The starting design is a nanobody directed at YwnH, a putative bacterial phosphinothricin acetyltransferase.

Target: MTADTEPVSVEDRRQWFLNHSEKRPLYVKTDEDGNIYGWLSFETFYGRPAYNGTVEMSIYLNQDYRGKGLGSLFLQEAIDLAPSLGIRTLLAFIFGHNEASIRLFKKHGFETWGHLPRIAEMDGSRYDLDILGKEL

Starting nanobody: QVQLQESGGGLVQSGGSLRLSCAASRNIRGFSLDGWYRQAPGNQRELVASITSGGRIRYVDSVKGRFTISRDIAENTVYLQMNSLNPEDTAVYYCKGGEREGGLTALYWGKGTQVTVSS

Predicted structure:
């Protein structure tokens, strides 16, 4: 297991990797040795046909690769890919206090479209959720 | 769409051998088969063996010396020769492929083939 390049920091994310359908595969970033240092997914939003062109986009970058401009590059690659998959609208769900992520997404043309106060609960604490959107 | 199909699984006694194969439904530019993973009940999927586009091979420690990965690029097929099997090798085995698209790689998984090693 130690030689696997996949992100292993989130147990629920491992099961999520296993559940991905072939309609929208999981996309990854790999280094020269084939080690995975980041992943990108597009999840169906809400599940009704009217929203088929709208997805929740999730991006993960391995902690060792952060702070080197790779997040900005990765986000742009995801944005550039999306139209080829028939996507017209990208949504990102970000904790309201995660200012670094919010700033990064806004630099790439996302805007705050929604704010859901105290909707998330983790480890006994409540967190706000921001919905950032970008029309393609 | 690329589909991956494993074959060669089954029931085998401890000490026995099996040879798994995985074929992609078609050969698309930028696509390669690059590894085998396994998942036992109640456990997470783990790497067994991988082979990069340049041919570099890696194995998880528990299978070194017993398992051999190989690839037939012309037939777009990857193999796993499994020797000296023991009950701890019991799992569903999945092949993995990747299709490069710009700076990204789309991951594809096979449907899995069951390997059961009896004592």
């Amino acid at each position: 297991m130690t030689a696997d390049t996949e992100p292993v920091s989130v147990e629920d994310r491992r099961q999520w990797f296993l559940n991905h359908s072939e309609k929208r595969p999981l996309y990854v970033k790999t280094d020269e040795d084939g080690n995975i240092y980041g992943w990108l997914s597009f999840e169906t939003f809400y599940g009704r046909p009217a929203y088929n062109g709208t997805v929740e986009m999730s991006i993960y970058l391995n902690q060792d690769y952060r702070g080197k401009g790779l997040g900005s590059l990765f986000l742009q690659e995801a944005i550039d890919l999306a139209p080829s998959l028939g996507i017209r609208t990208l949504l990102a769900f970000i904790f309201g206090h995660n200012e670094a992520s919010i700033r990064l997404f806004k630099k790439h043309g996302f805007e705050t479209w929604g704010h859901l106060p105290r909707i998330a609960e983790m480890d006994g604490s409540r967190y706000d959720l921001d919905i950032l959107g970008k029309e393609l | 769409q690329v589909q991956l199909q494993e074959s060669g699984g089954g029931l085998v006694q401890s000490g026995g051998s099996l040879r798994l194969s995985c074929a992609a439904s078609r050969n698309i530019r930028g696509f390669s088969l690059d590894g085998w993973y396994r998942q036992a009940p109640g456990n997470q999927r783990e790497l067994v063996a991988s082979i990069t586009s340049g041919g570099r091979i890696r194995y998880v420690d528990s299978v070194k010396g017993r398992f051999t990965i190989s690839r037939d690029i012309a037939e777009n097929t990857v193999y796993l020769q499994m020797n000296s099997l023991n009950p701890e090798d019991t799992a569903v085995y999945y092949c993995k492929g990747g299709e490069r698209e710009g700076g990204l790689t789309a991951l594809y998984w096979g449907k899995g083939t069951q390997v059961t090693v009896s004592s």

All structures and binding outcomes here are computed, not measured. Residues are numbered sequentially along each chain, not by an antibody scheme.

The binder's CDR3 lies along a target strand, with T105 and L107 pairing backbone to backbone with target V28 and L26, and G103 hydrogen bonding through its backbone to K29. Binder L104 rests against target Y27, K29, F74, E77 and L81, while binder A106 sits against P25 and Y27. From CDR2, R56 and R58 hydrogen bond to the target's D33 backbone and N35, respectively. Framework R45 leans on target L18. This design is the first parent sequence.

## Variant 1

Placed in the parent sequence, G103D, L104Y and T105E are predicted to shift binding very unfavorably. These neighbors line the target strand from Y27 to K29, and the variant has no reliable pose. Adding acids and a bulky ring to a largely nonpolar contact may be responsible, but the changes cannot be separated.

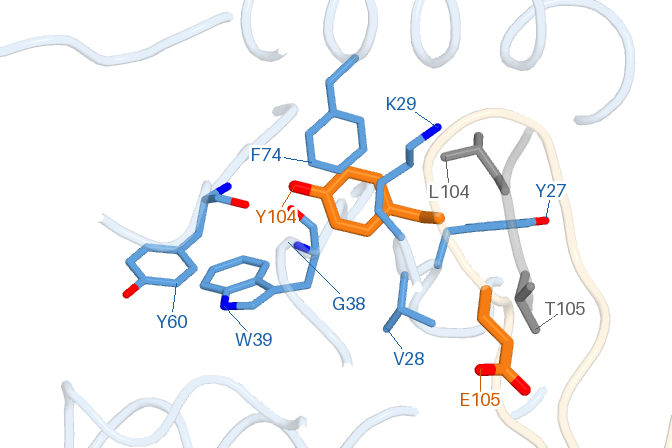
L104Y and T105E laid onto the parent's pose near target Y27, V28 and K29, with old side chains gray, new ones orange and target residues blue. Each close-up shows one of several predicted models, with close polar atoms joined by dashes; the description keeps to bonds found in a majority of the models.

## Variant 2

For the R56H, R58T, L104Y variant, we'd expect binding to be much weaker than the parent's. No dependable pose emerges. Shorter CDR2 side chains may not reach target D33 and N35, and tyrosine may again crowd the leucine's site.

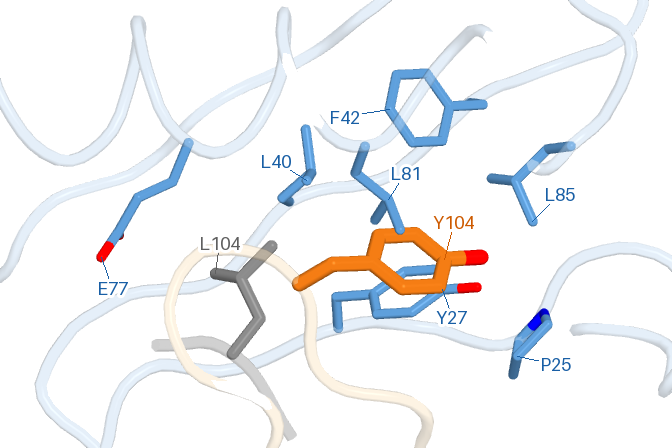
L104Y laid onto the parent's pose among target Y27, L40, E77 and L81.

## Variant 3

If S32E is made, binding is likely to be comparable. Neither serine nor glutamate at this CDR1 position makes lasting contact with the target, which plausibly explains the indifference. The parent keeps S32.

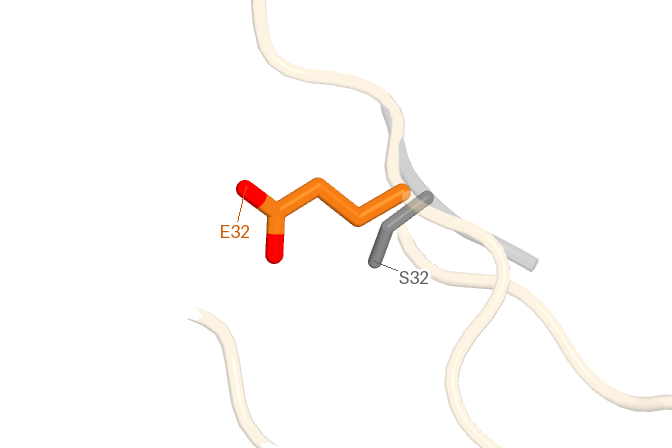
S32E, with no target residue close enough to draw.

## Variant 4

From what the model says, L107G likely diminishes binding sharply. The leucine pairs with the backbone of target L26 and covers V28; with glycine, the binder finds no convincing placement. Glycine can still form backbone hydrogen bonds, so lost packing and added flexibility are the likelier causes.

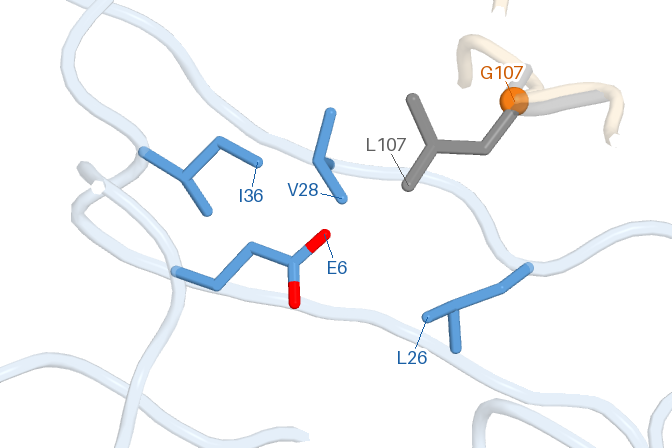
L107G laid onto the parent's pose beside target L26, V28 and I36.

## Variant 5

E101V shifts predicted binding favorably. In CDR3, the glutamate lies against target L81, whereas valine only grazes L81 and Y27. Closer packing does not explain the gain; removing a charge from a nonpolar patch might. E101V joins the parent sequence.

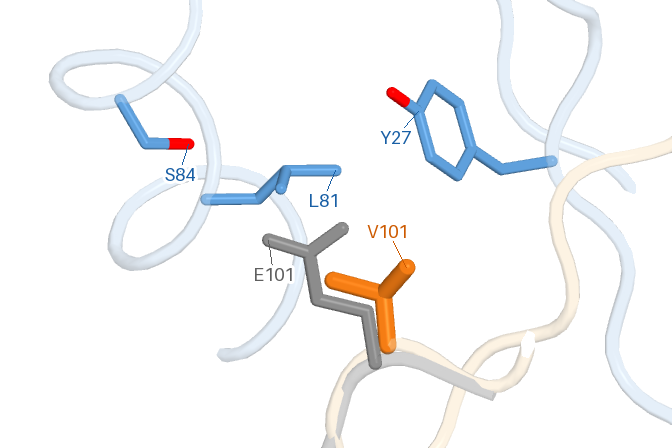
E101V near target Y27, L81 and S84.

## Variant 6

With L104A, L107V and Y108I, we'd expect far weaker binding than the parent's. The original CDR3 residues cover target Y27, K29, F74, V28 and P25, and the variant lacks a trustworthy pose. Every replacement is smaller, suggesting that nonpolar character is insufficient without the right shape.

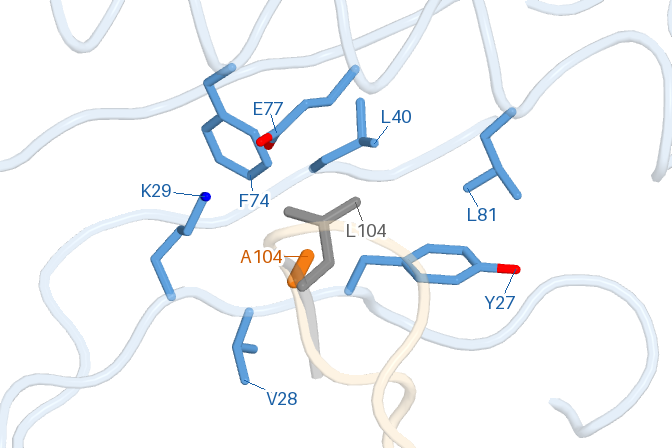
L104A amid target Y27, K29, F74 and L81.

## Variant 7

If D34F, G103N and T105V are made, binding is likely to be better. Binder N103 keeps the backbone hydrogen bond to target K29 and adds one to E77. V105 preserves both pairing and packing with target V28, swapping threonine's hydroxyl for a methyl that should suit this nonpolar neighbor. Binder position 34, in CDR1, has no steady contact before or after. No change can be credited alone, and all three carry forward.

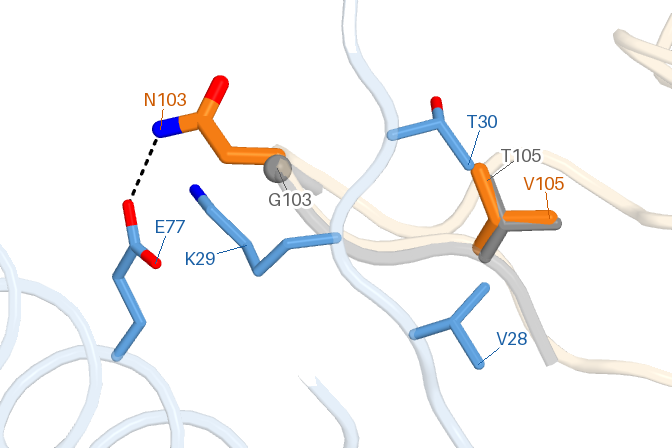
T105V and G103N beside target V28, K29, T30 and E77.

## Variant 8

The model suggests that S32E, F34D and A106P together greatly diminish binding. No reliable pose remains. Neither CDR1 position holds the target in the parent, but A106 nestles against target P25 and Y27. Proline could distort the paired CDR3 backbone, though restoring aspartate at binder position 34 may also matter.

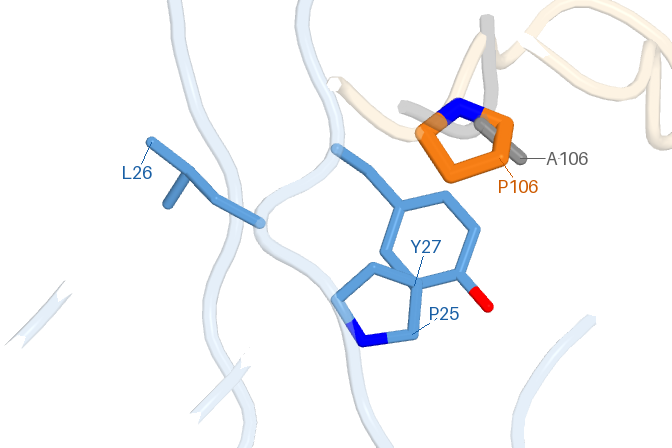
A106P next to target P25, L26 and Y27.

## Variant 9

Introducing S32K, R58K and Y108F moves predicted binding in a favorable direction. Where serine made no lasting contact, the longer K32 hydrogen bonds to target T30, including its backbone. Binder K58 retains the bond to target N35, and F108 rests on P25 as tyrosine did. The new lysine contact is a plausible but untested source of the gain. All three enter the parent sequence.

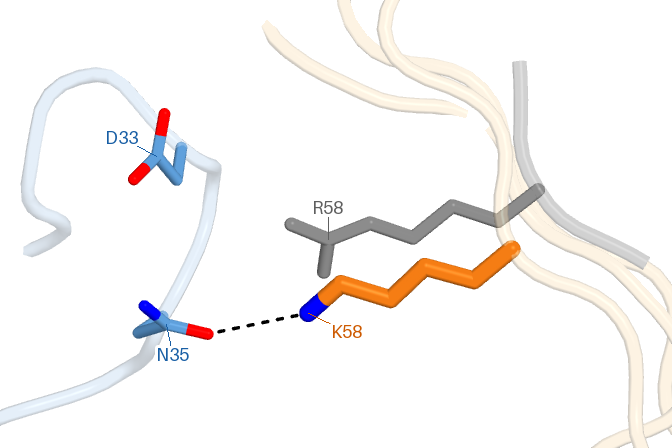
R58K near target D33 and N35.

## Variant 10

For L33Y, L104E and L107F, we'd expect binding much weaker than the parent's. Binder L33 only brushes target T30 and G34, while the other two leucines anchor CDR3. The variant's placement is uncertain. Glutamate seems ill suited to the site beside target Y27 and F74, with acidic E77 nearby, although either new ring could also contribute.

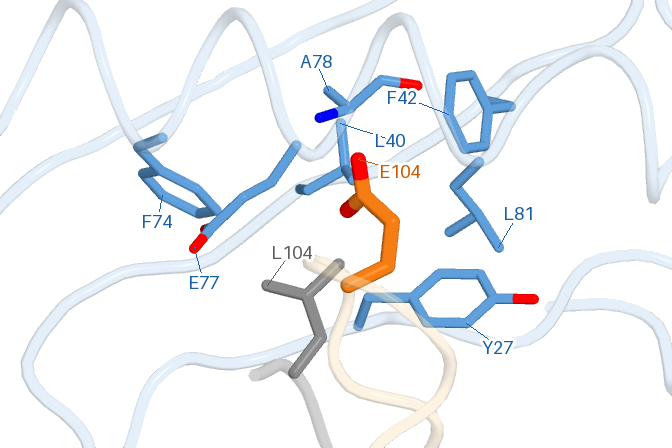
L104E laid onto the parent's pose among target Y27, F74, E77 and L81.

## Variant 11

If L33I, K58Y and V105L are made, binding is likely to be much poorer. Binder I33 loses its light touch on the target, Y58 drops the bond to N35, and L105 still pairs with V28 but no longer packs against it. Binder R56 also loses its packing and salt bridge with target D33, both present in the parent, and K32 releases the T30 backbone. Binder V101 settles onto target Y27, apparently too little to compensate.

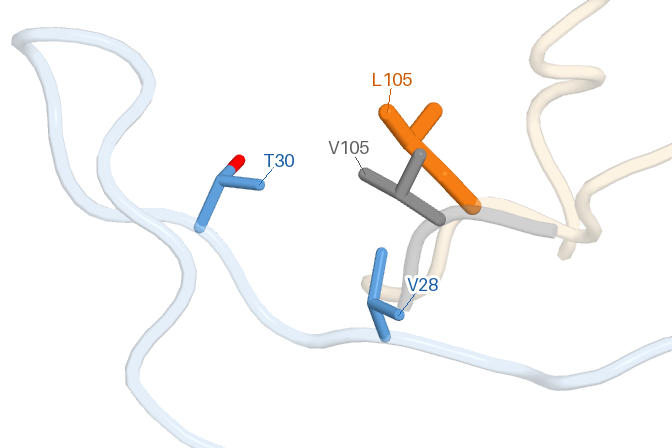
V105L beside target V28 and T30.

## Variant 12

According to the model, L107F alone likely diminishes binding severely. Phenylalanine keeps the backbone pairing with target L26 and the packing on V28, and even reaches I36. These contacts do not explain the loss. Together with the glycine result, it suggests that this position needs leucine's particular size and shape.

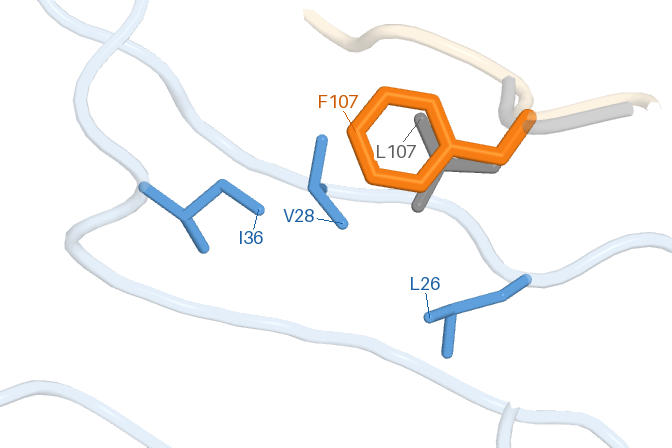
L107F against target L26, V28 and I36.

## Variant 13

In the parent sequence, N103E, V105M and F108Y are predicted to shift binding unfavorably. Binder E103 loses the hydrogen bonds to target K29 and E77, perhaps repelled by the latter's like charge. M105 and Y108 retain their predecessors' contacts. Binder V101 gains packing on target Y27, but K32 lets go of the T30 backbone and R56 loses its hold on D33.

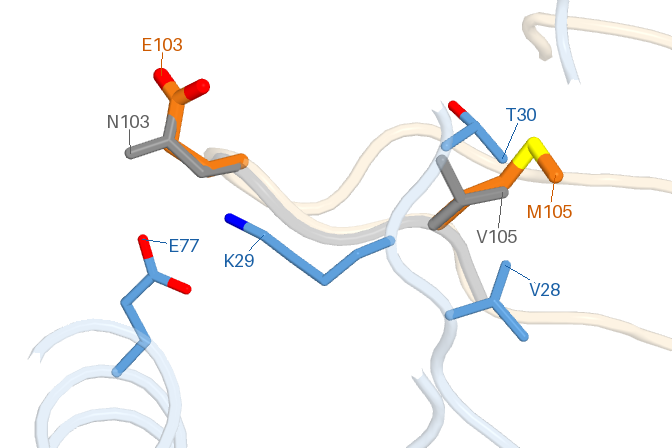
V105M and N103E near target V28, K29, T30 and E77.

## Variant 14

We'd expect the L33V, V105L, A106V variant to bind far more weakly than the parent. It has no dependable pose. Larger side chains at binder positions 105 and 106 may crowd the fit against target V28, P25 and Y27; the role of the CDR1 change is unresolved.

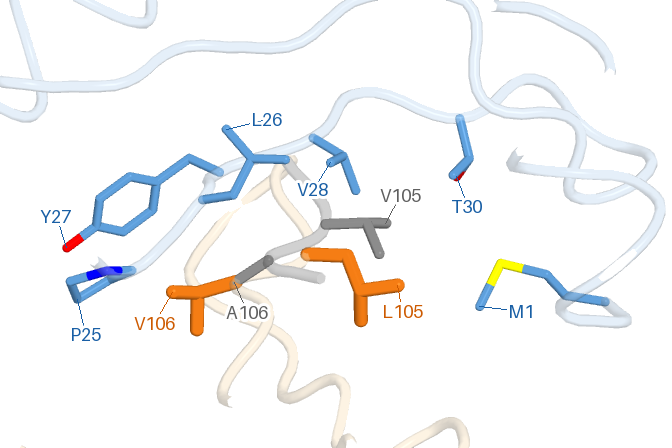
V105L and A106V along target P25, L26, Y27 and V28.

## Variant 15

With K32L, L33I and K58S, binding is likely to be much poorer. None of the new residues holds a steady contact, so the hydrogen bonds to target T30 and N35 disappear, as does binder R56's grip on D33. Leucine cannot replace lysine's hydrogen bonding, and serine is probably too short.

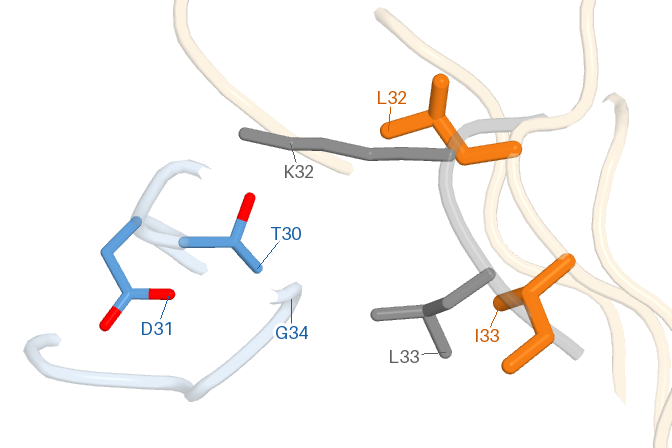
K32L and L33I near target T30, D31 and G34.

## Variant 16

From what the model says, K32E, T52S and N103P likely diminish binding substantially. Binder E32 no longer holds target T30, and S52 in CDR2 loses threonine's faint contact with D33 and G34. P103, lacking a hydrogen-bond donor, merely rests on target E77. Binder R56 stops packing on D33, and K58 releases N35. Negative charge at binder position 32 may also suit the acidic target loop poorly, though S32E was neutral earlier.

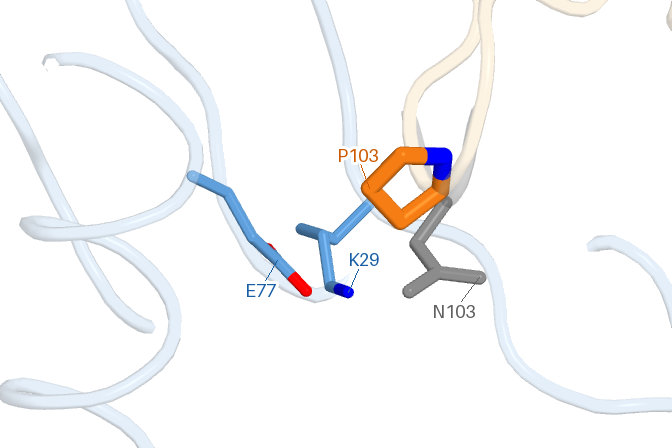
N103P beside target K29 and E77.

## Variant 17

Together, R56F, L104P and L107F shift predicted binding very unfavorably. No credible pose is found. Phenylalanine cannot supply arginine's salt bridge to target D33, and proline may bend CDR3 where leucine fits against Y27, K29 and F74. L107F is already predicted to be costly alone, so the others' shares are unclear.

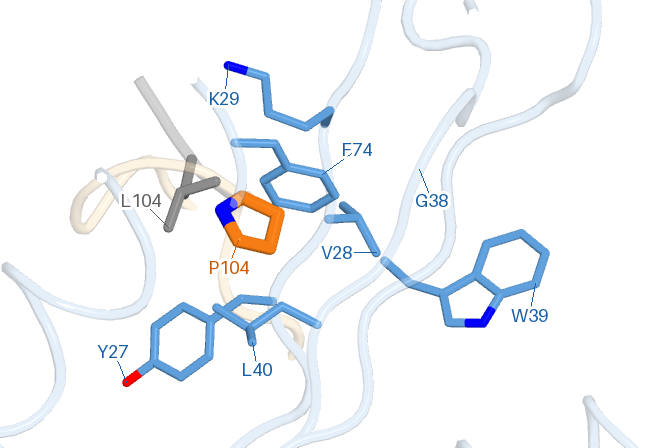
L104P laid onto the parent's pose near target Y27, K29 and F74.

## What the predictions favor

The best design is variant 9, which carries S32K, D34F, R58K, E101V, G103N, T105V and Y108F. It is predicted to bind far better than the starting design, with a confidently modelled interface.

Final nanobody: QVQLQESGGGLVQSGGSLRLSCAASRNIRGFKLFGWYRQAPGNQRELVASITSGGRIKYVDSVKGRFTISRDIAENTVYLQMNSLNPEDTAVYYCKGGERVGNLVALFWGKGTQVTVSS

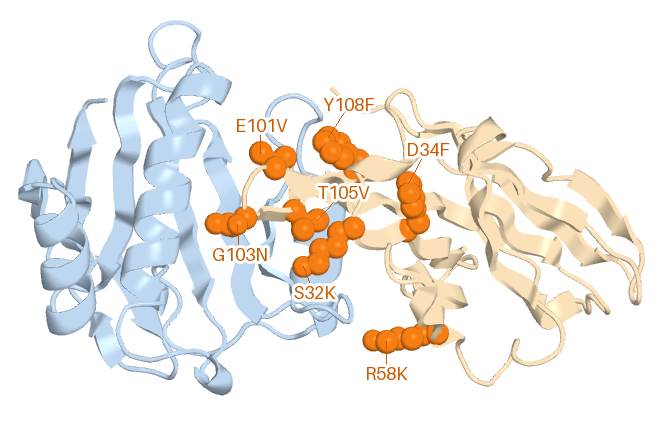
The final complex, with the target pale blue, the binder pale orange and side chains that differ from the start as orange spheres.

The predictions favor a CDR3 that pairs with the target's L26 to K29 strand and presents closely fitted side chains. That means leucine at binder position 104 against Y27 and F74, valine at 105 and leucine at 107 over V28, and a small alanine at 106 and an aromatic at 108 by P25. Valine is preferred to glutamate at 101, and asparagine at 103 offers a neutral hydrogen-bond partner for target E77.

Around this core, they favor long, basic side chains facing the target's polar loop: binder K32 for T30, R56 for D33 and K58 for N35. Framework R45 and W109 complete the interface against target L18.

The clearest thing to avoid is shrinking or enlarging binder L107. Replacing L104, putting acids or prolines into the paired CDR3 stretch, and removing the basic residues also look unfavorable, though that evidence comes only from combined changes.